# Designing a minibinder against arsenate reductase

The target is arsenate reductase from Chryseobacterium koreense.

Target sequence: MITLLHNNSCSKSRCVFDYLEAEKIPYELVDFVNHPVSEQFLKSVLQKLNLPVEALIRKNEMLFQEQFAQKDISEEEWIKILIENPELMQRPILIKEEAAIIGRPFEKVVEFLKK

Starting binder sequence: SIEAIIRILEAIIRILERMYDAAYDELEERFEAFIAQQQAQGQGGGEDGDFGENYRAFVQSAPENQRLYQYFARLYRMIRRLRRIIRRLERLLQ

Predicted complex (target, then binder):
């Protein structure tokens, strides 16, 4: 029922992972760094988040600064860029059947999982 | 063996990636504090200004921000270099 979009190099993603494990909450793990998600999947996640693609872009990343900060890029192109460059994708993301959240701050995660 | 070398390099990359993530979060926190302080002092270049210009100002605002940014950039370059080495080694394995 719960899907976690996870990046193991990210401490905030590990925090949510550890919480799900400690609370024994059933979930499916998606390692989007090693197994890229489809465009259709990412579009569905954005719809469940009810957020524009810009909310998923990590602008402090060196890759963003070097290659993307100076470009006028459409939403459809950003979706492809995020899939091809997963380090740019905001994480963790928690996904339910009809809703999703960005798992930051952690208090939002606890609230989301109580429903 | 080539496979053993790759495994070692991948382990090093995992360590560097966690260090990079920690530096990223620290820089982000300092940057947000810098922007908040700028707005409280009425200096302009607030949160809706040019991100790149504001970030450069933040990095140059203190030597400790410059040092952390340089460390962050070095981690990025090290990770990229190691990944290029792994790709070349993988080609030797086919």

All structures and effects of sequence changes described here are inferred from computer predictions, not measured.

## Y24E

The starting design is the first parent sequence, the one against which variants are judged. Its Y24, in helix 1, rests against target loop residues R58, N60 and E61. What happens when a glutamate replaces it?

Prediction: Affinity decreases sharply. E24 forms salt bridges with the target's R58 and R91 but sits near the like-charged E61. Nearby, binder E28 pairs with target R104, while binder D25 loses its salt bridge to target K12. The new charge pairs apparently cannot make up for the lost aromatic surface. Y24 stays.

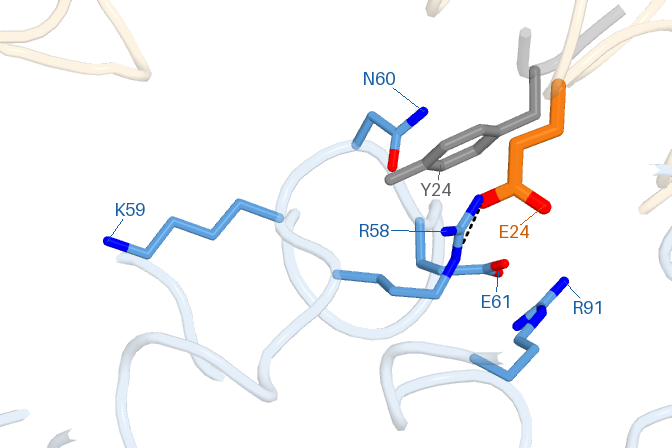
Binder Y24E with target R58, N60, E61 and R91; in the close-ups, the old side chain is gray, the new one orange and the target blue. The close-ups each come from a single predicted structure, whose polar contacts are dashed; the text counts only contacts that most of the models share.

## F72Y

Binder F72, in helix 3, lies against target M62. How does adding a hydroxyl to its ring affect binding?

Prediction: Computed binding goes down. Y72 keeps the M62 contact and hydrogen bonds to the target backbone at N60 and M62, so the contacts alone do not explain the decline. Stripping water from the hydroxyl may cost more than these bonds repay. The parent keeps F72.

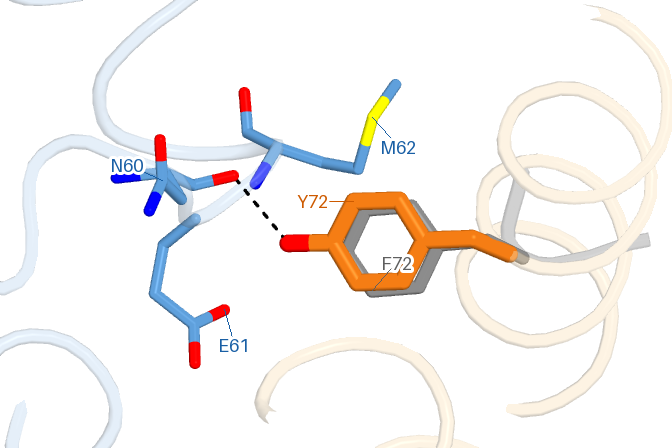
Binder F72Y beside target N60, E61 and M62.

## Y76K

Also in helix 3, binder Y76 touches target M62 and E66, hydrogen bonding to the latter. What does a lysine do here?

Prediction: The substitution is neutral. K76 still leans on target M62 and exchanges the E66 contacts for salt bridges with E61 and E87. A long, positive side chain plausibly suits this acidic neighborhood about as well as tyrosine does. The parent is unchanged.

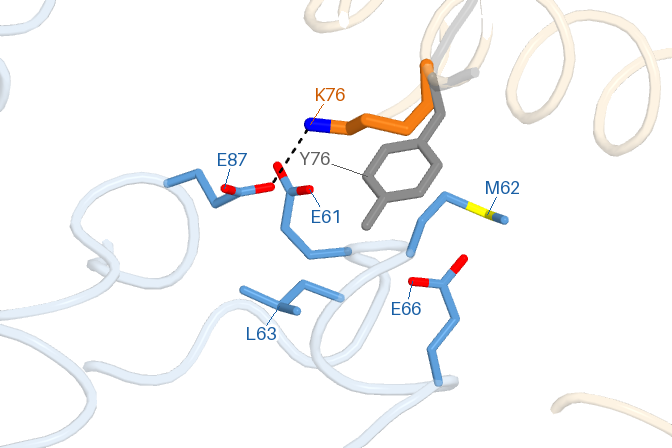
Binder Y76K among target E61, M62, E66 and E87.

## Y24W

Binder Y24 covers target R58, N60 and E61. How does the larger ring system of tryptophan compare?

Prediction: The change is strongly deleterious. W24 touches the same residues and adds a hydrogen bond to target N60. Binder D21, however, loses its bond to the target's S11 backbone and pairs with R58 and R91. The extra bulk may disturb how helix 1 sits. Since glutamate also fares poorly, the site seems to favor tyrosine's particular shape, and Y24 remains.

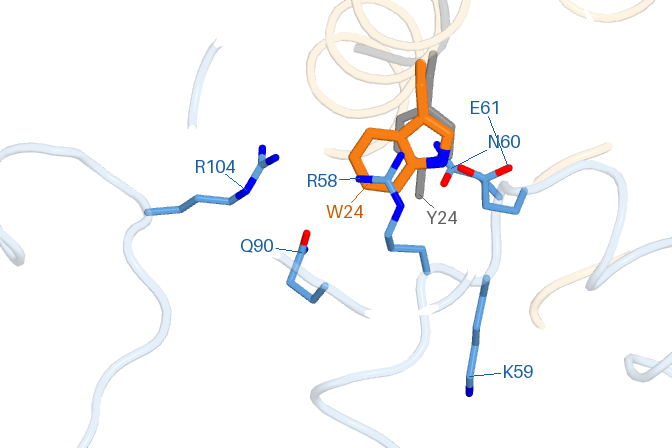
Binder Y24W against target R58, K59, N60 and E61.

## E17D

Binder E17, in helix 1, only grazes target S9. Does shortening it while keeping its charge matter?

Prediction: Affinity is essentially unchanged. D17 makes the same faint contact, suggesting that this peripheral position contributes little with either acid. The substitution is not carried forward.

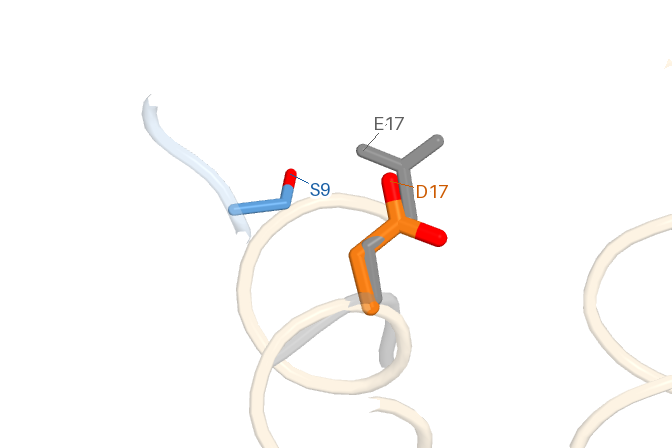
Binder E17D near target S9.

## E28N

Binder E28, farther along helix 1, makes marginal contact with target N60. What follows from swapping it for a shorter, uncharged amide?

Prediction: Affinity decreases, although N28 gains a hydrogen bond to target N60. The glutamate's charge may be useful even without a close partner, since this face of the target carries R58, K59 and R104. E28 is retained.

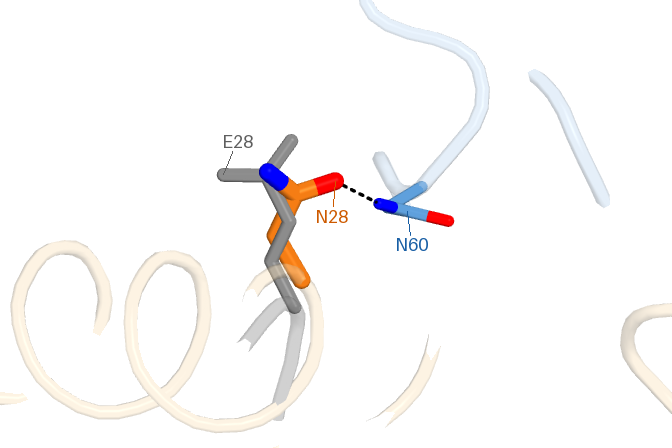
Binder E28N near target N60.

## F51Y

In helix 2, binder F51 sits against target K59 and N60. What is the effect of a tyrosine?

Prediction: Computed binding holds steady. Y51 stays against target K59 and now meets N60 through a hydrogen bond. This polar loop seems to accommodate either ring, and the parent keeps F51.

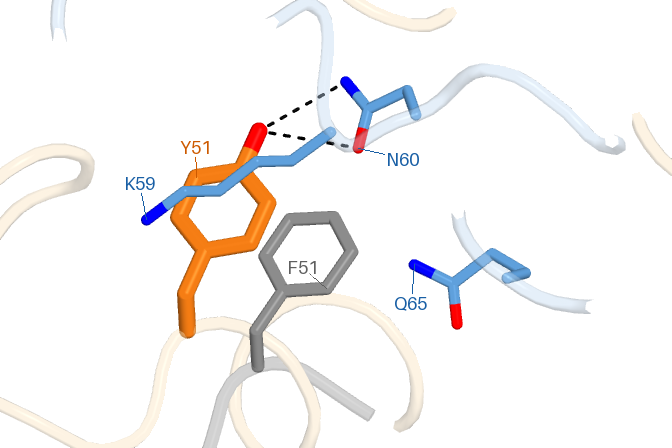
Binder F51Y with target K59, N60 and Q65.

## D21E

Binder D21, in helix 1, touches target S9 and C10 and hydrogen bonds to both the backbone and side chain of S11. What does a longer acid do?

Prediction: The substitution is neutral. E21 keeps the S9 and C10 contacts but gives up S11 for salt bridges with target R58 and R91, coming near the like-charged E61. Binder D25 also loses its pairing with target K12. Gains and losses appear to cancel, and D21 stays.

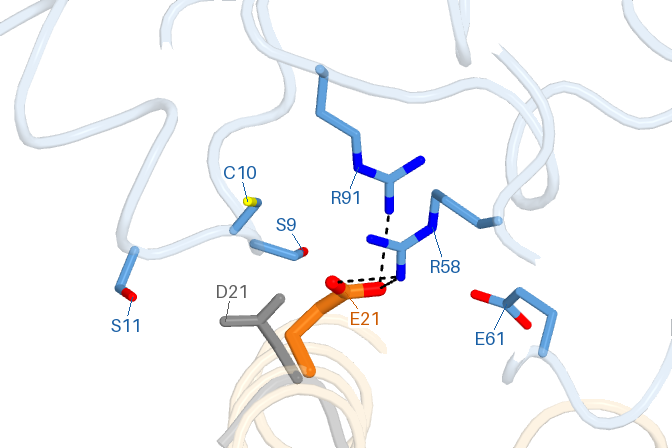
Binder D21E among target S9, C10, S11, R58, E61 and R91.

## E28K

Binder E28 just brushes target N60. How does reversing its charge affect the complex?

Prediction: Computed binding falls steeply. The variant cannot be placed on the target with confidence, so its contacts cannot be interpreted. Repulsion from the target's basic residues is a plausible cause, consistent with the milder loss for uncharged asparagine. The parent is unchanged.

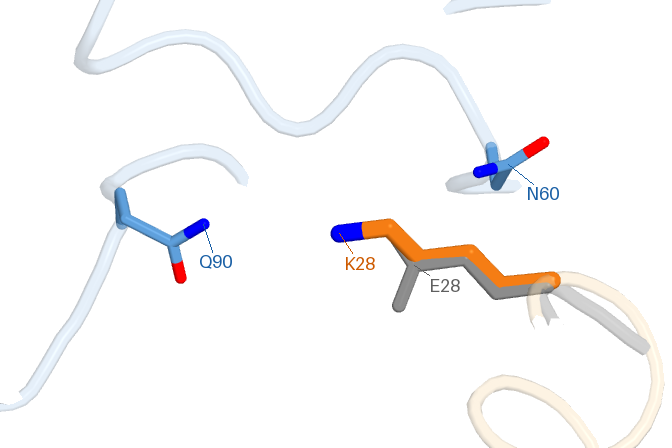
The binder's E28K variant laid onto the earlier design's pose, near target N60 and Q90.

## E28Q

Glutamine has nearly the shape of binder E28, which lightly touches target N60, but carries no charge. How does it fare?

Prediction: The substitution is deleterious. Like asparagine, Q28 hydrogen bonds to target N60, and contacts appear elsewhere too, yet predicted affinity decreases. With length preserved, the missing negative charge becomes the likeliest explanation shared by the variants at this position. E28 stays.

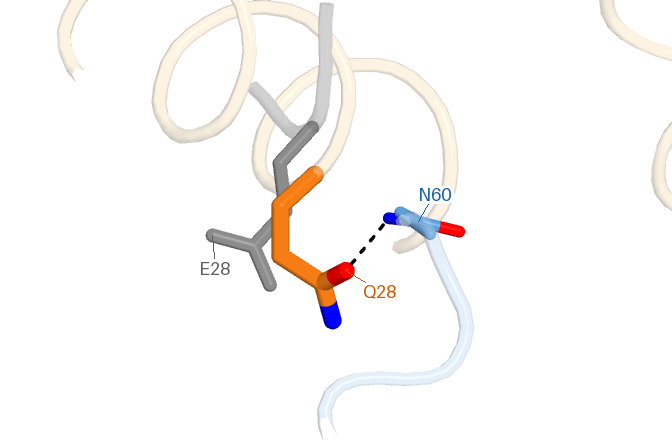
Binder E28Q near target N60.

## Y55M

Binder Y55, in helix 2, has only a glancing contact with target N60. What happens with a flexible methionine in its place?

Prediction: Affinity increases. M55 itself only skims target N60 and Q65, but its neighbors shift. Binder Y24 hydrogen bonds to the N60 backbone, Y69 hydrogen bonds to Q65, and F72 gains contact with N60 as F51 loses it. Methionine may let these rings settle more comfortably, though some of the same contacts occur in variants that bring no gain. Y55M becomes the parent sequence.

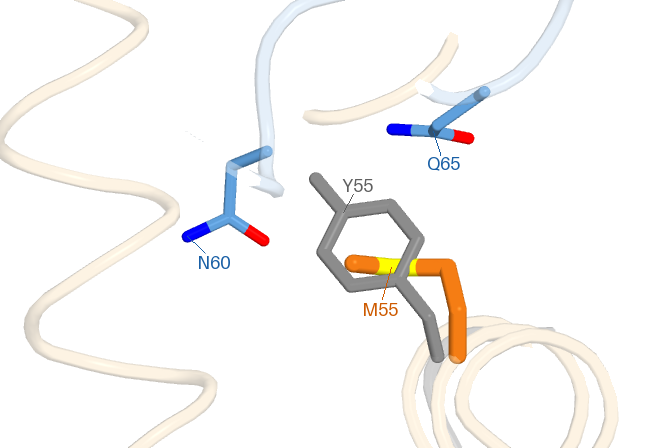
Binder Y55M beside target N60 and Q65.

## A73S

Binder A73, in helix 3, touches target M62. What difference does a small polar side chain make?

Prediction: Affinity stays about level with that of the new parent. S73 keeps the contact with target M62, probably because serine is close to alanine in size. A73 is retained.

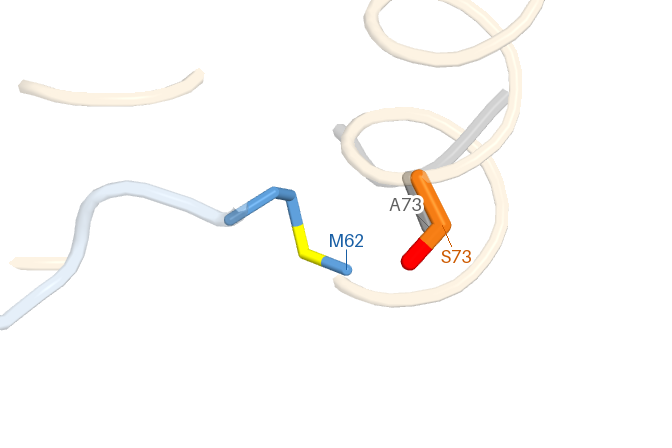
Binder A73S against target M62.

## M55A

The parent's M55 lies just within reach of target N60 and Q65. What if it is trimmed to alanine?

Prediction: Computed binding goes down. A55 has no lasting contact with the target. Binder F72 loses touch with target N60, and binder D21 loses its hydrogen bond to the S11 side chain. Simply removing tyrosine's bulk therefore seems insufficient: methionine may fill space and support its neighbors. M55 stays.

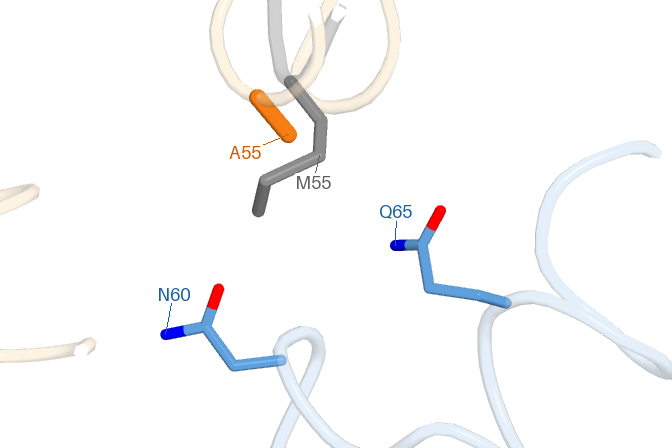
Binder M55A near target N60 and Q65.

## E17D with M55 present

Binder E17 still makes only faint contact with target S9. How does aspartate behave in this parent?

Prediction: The change is again neutral. D17 grazes target S9 and the other contacts are unaltered, supporting the view that the acid's length matters little here. The parent keeps E17.

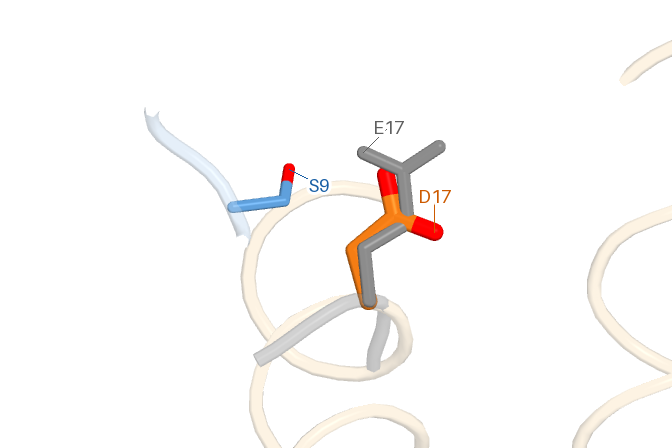
Binder E17D near target S9 in the M55 background.

## Y69S

Binder Y69, in helix 3, lies against target M62 and Q65 and hydrogen bonds to Q65. What happens if serine supplies the hydroxyl instead?

Prediction: Affinity decreases. S69 no longer engages the target consistently, and a new contact between binder L27 and target N60 does not compensate. The ring likely provides both a surface for M62 and the reach needed to bond with Q65. Y69 remains.

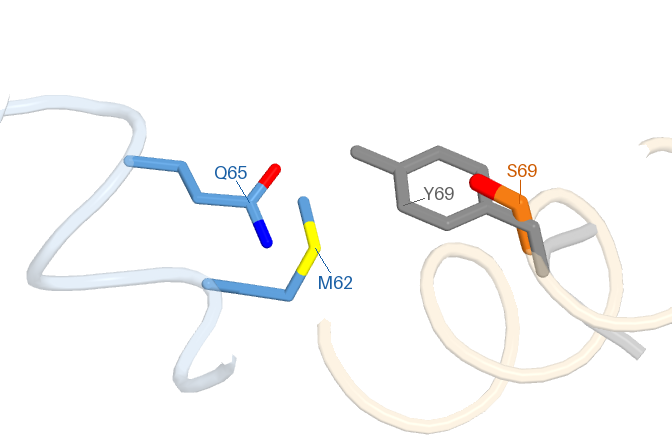
Binder Y69S with target M62 and Q65.

## D21E with M55 present

In this parent, binder D21 still touches target S9 and C10 and hydrogen bonds to S11. How does glutamate compare now?

Prediction: Computed binding shows no clear change. E21 once more exchanges target S11 for salt bridges with R58 and R91, close to E61. The two acids appear to offer comparable ways of engaging this site, and D21 is kept.

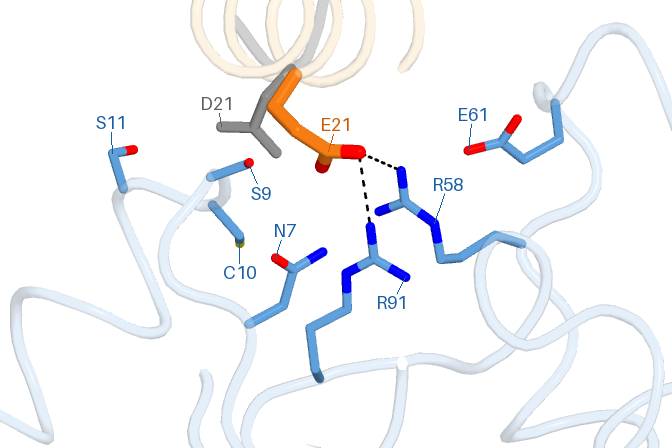
Binder D21E with target S9, C10, S11, R58, E61 and R91 in the M55 background.

## G52L

Binder G52, in helix 2, has no side chain and makes no consistent contact with the target. What does a leucine do here?

Prediction: The substitution is beneficial. L52 nestles against target Q65, A69 and Q70, extending the interface. Burying this additional surface probably helps, and leucine also favors a helix more than glycine does. G52L is carried forward.

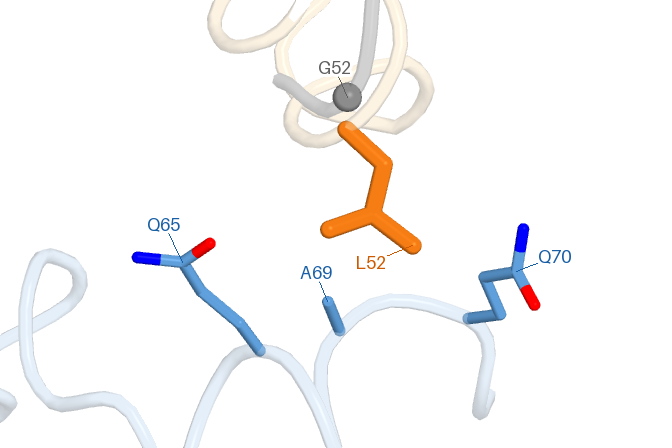
Binder G52L with target Q65, A69 and Q70.

## The resulting design

The best design overall is G52L+Y55M, with a confidently modelled interface and far higher predicted affinity than the starting design.

Final binder sequence: SIEAIIRILEAIIRILERMYDAAYDELEERFEAFIAQQQAQGQGGGEDGDFLENMRAFVQSAPENQRLYQYFARLYRMIRRLRRIIRRLERLLQ

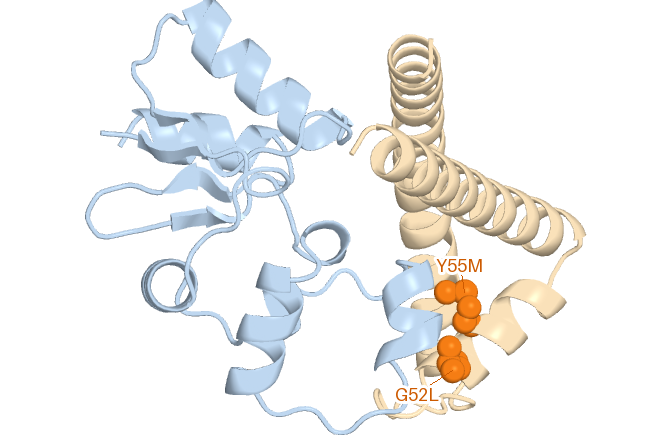
The final complex, with the target pale blue, the binder pale orange and the side chains that differ from the start shown as orange spheres.

## What this target wants from a binder

The predictions favor aromatic side chains around the target's R58 to E66 stretch. Binder position 24 prefers tyrosine against the loop, position 69 prefers tyrosine against M62 and Q65, and position 72 prefers phenylalanine against M62. Binder position 51 accepts either of these rings, 73 accepts alanine or serine, and 76 accepts tyrosine or lysine.

In binder helix 2, the predictions favor medium-sized, nonaromatic hydrophobic residues: leucine at 52 to cover target Q65, A69 and Q70, and methionine at 55.

Along binder helix 1, acids suit the target's basic surface. Glutamate is favored at 28 despite its scant direct contact, while either acid serves at 17 and 21. The modelled interface also includes binder Y20 with target E61 and M62, binder D25 with target K12 and R104, and binder R80 with target E66, though these binder positions are untested.

The predictions argue most strongly against glutamate or tryptophan at binder position 24 and lysine at 28. They also disfavor amides at 28, tyrosine at 72, alanine at 55 and serine at 69. An added hydrogen bond or salt bridge is a poor guide on its own, since several variants gain one while computed binding goes down.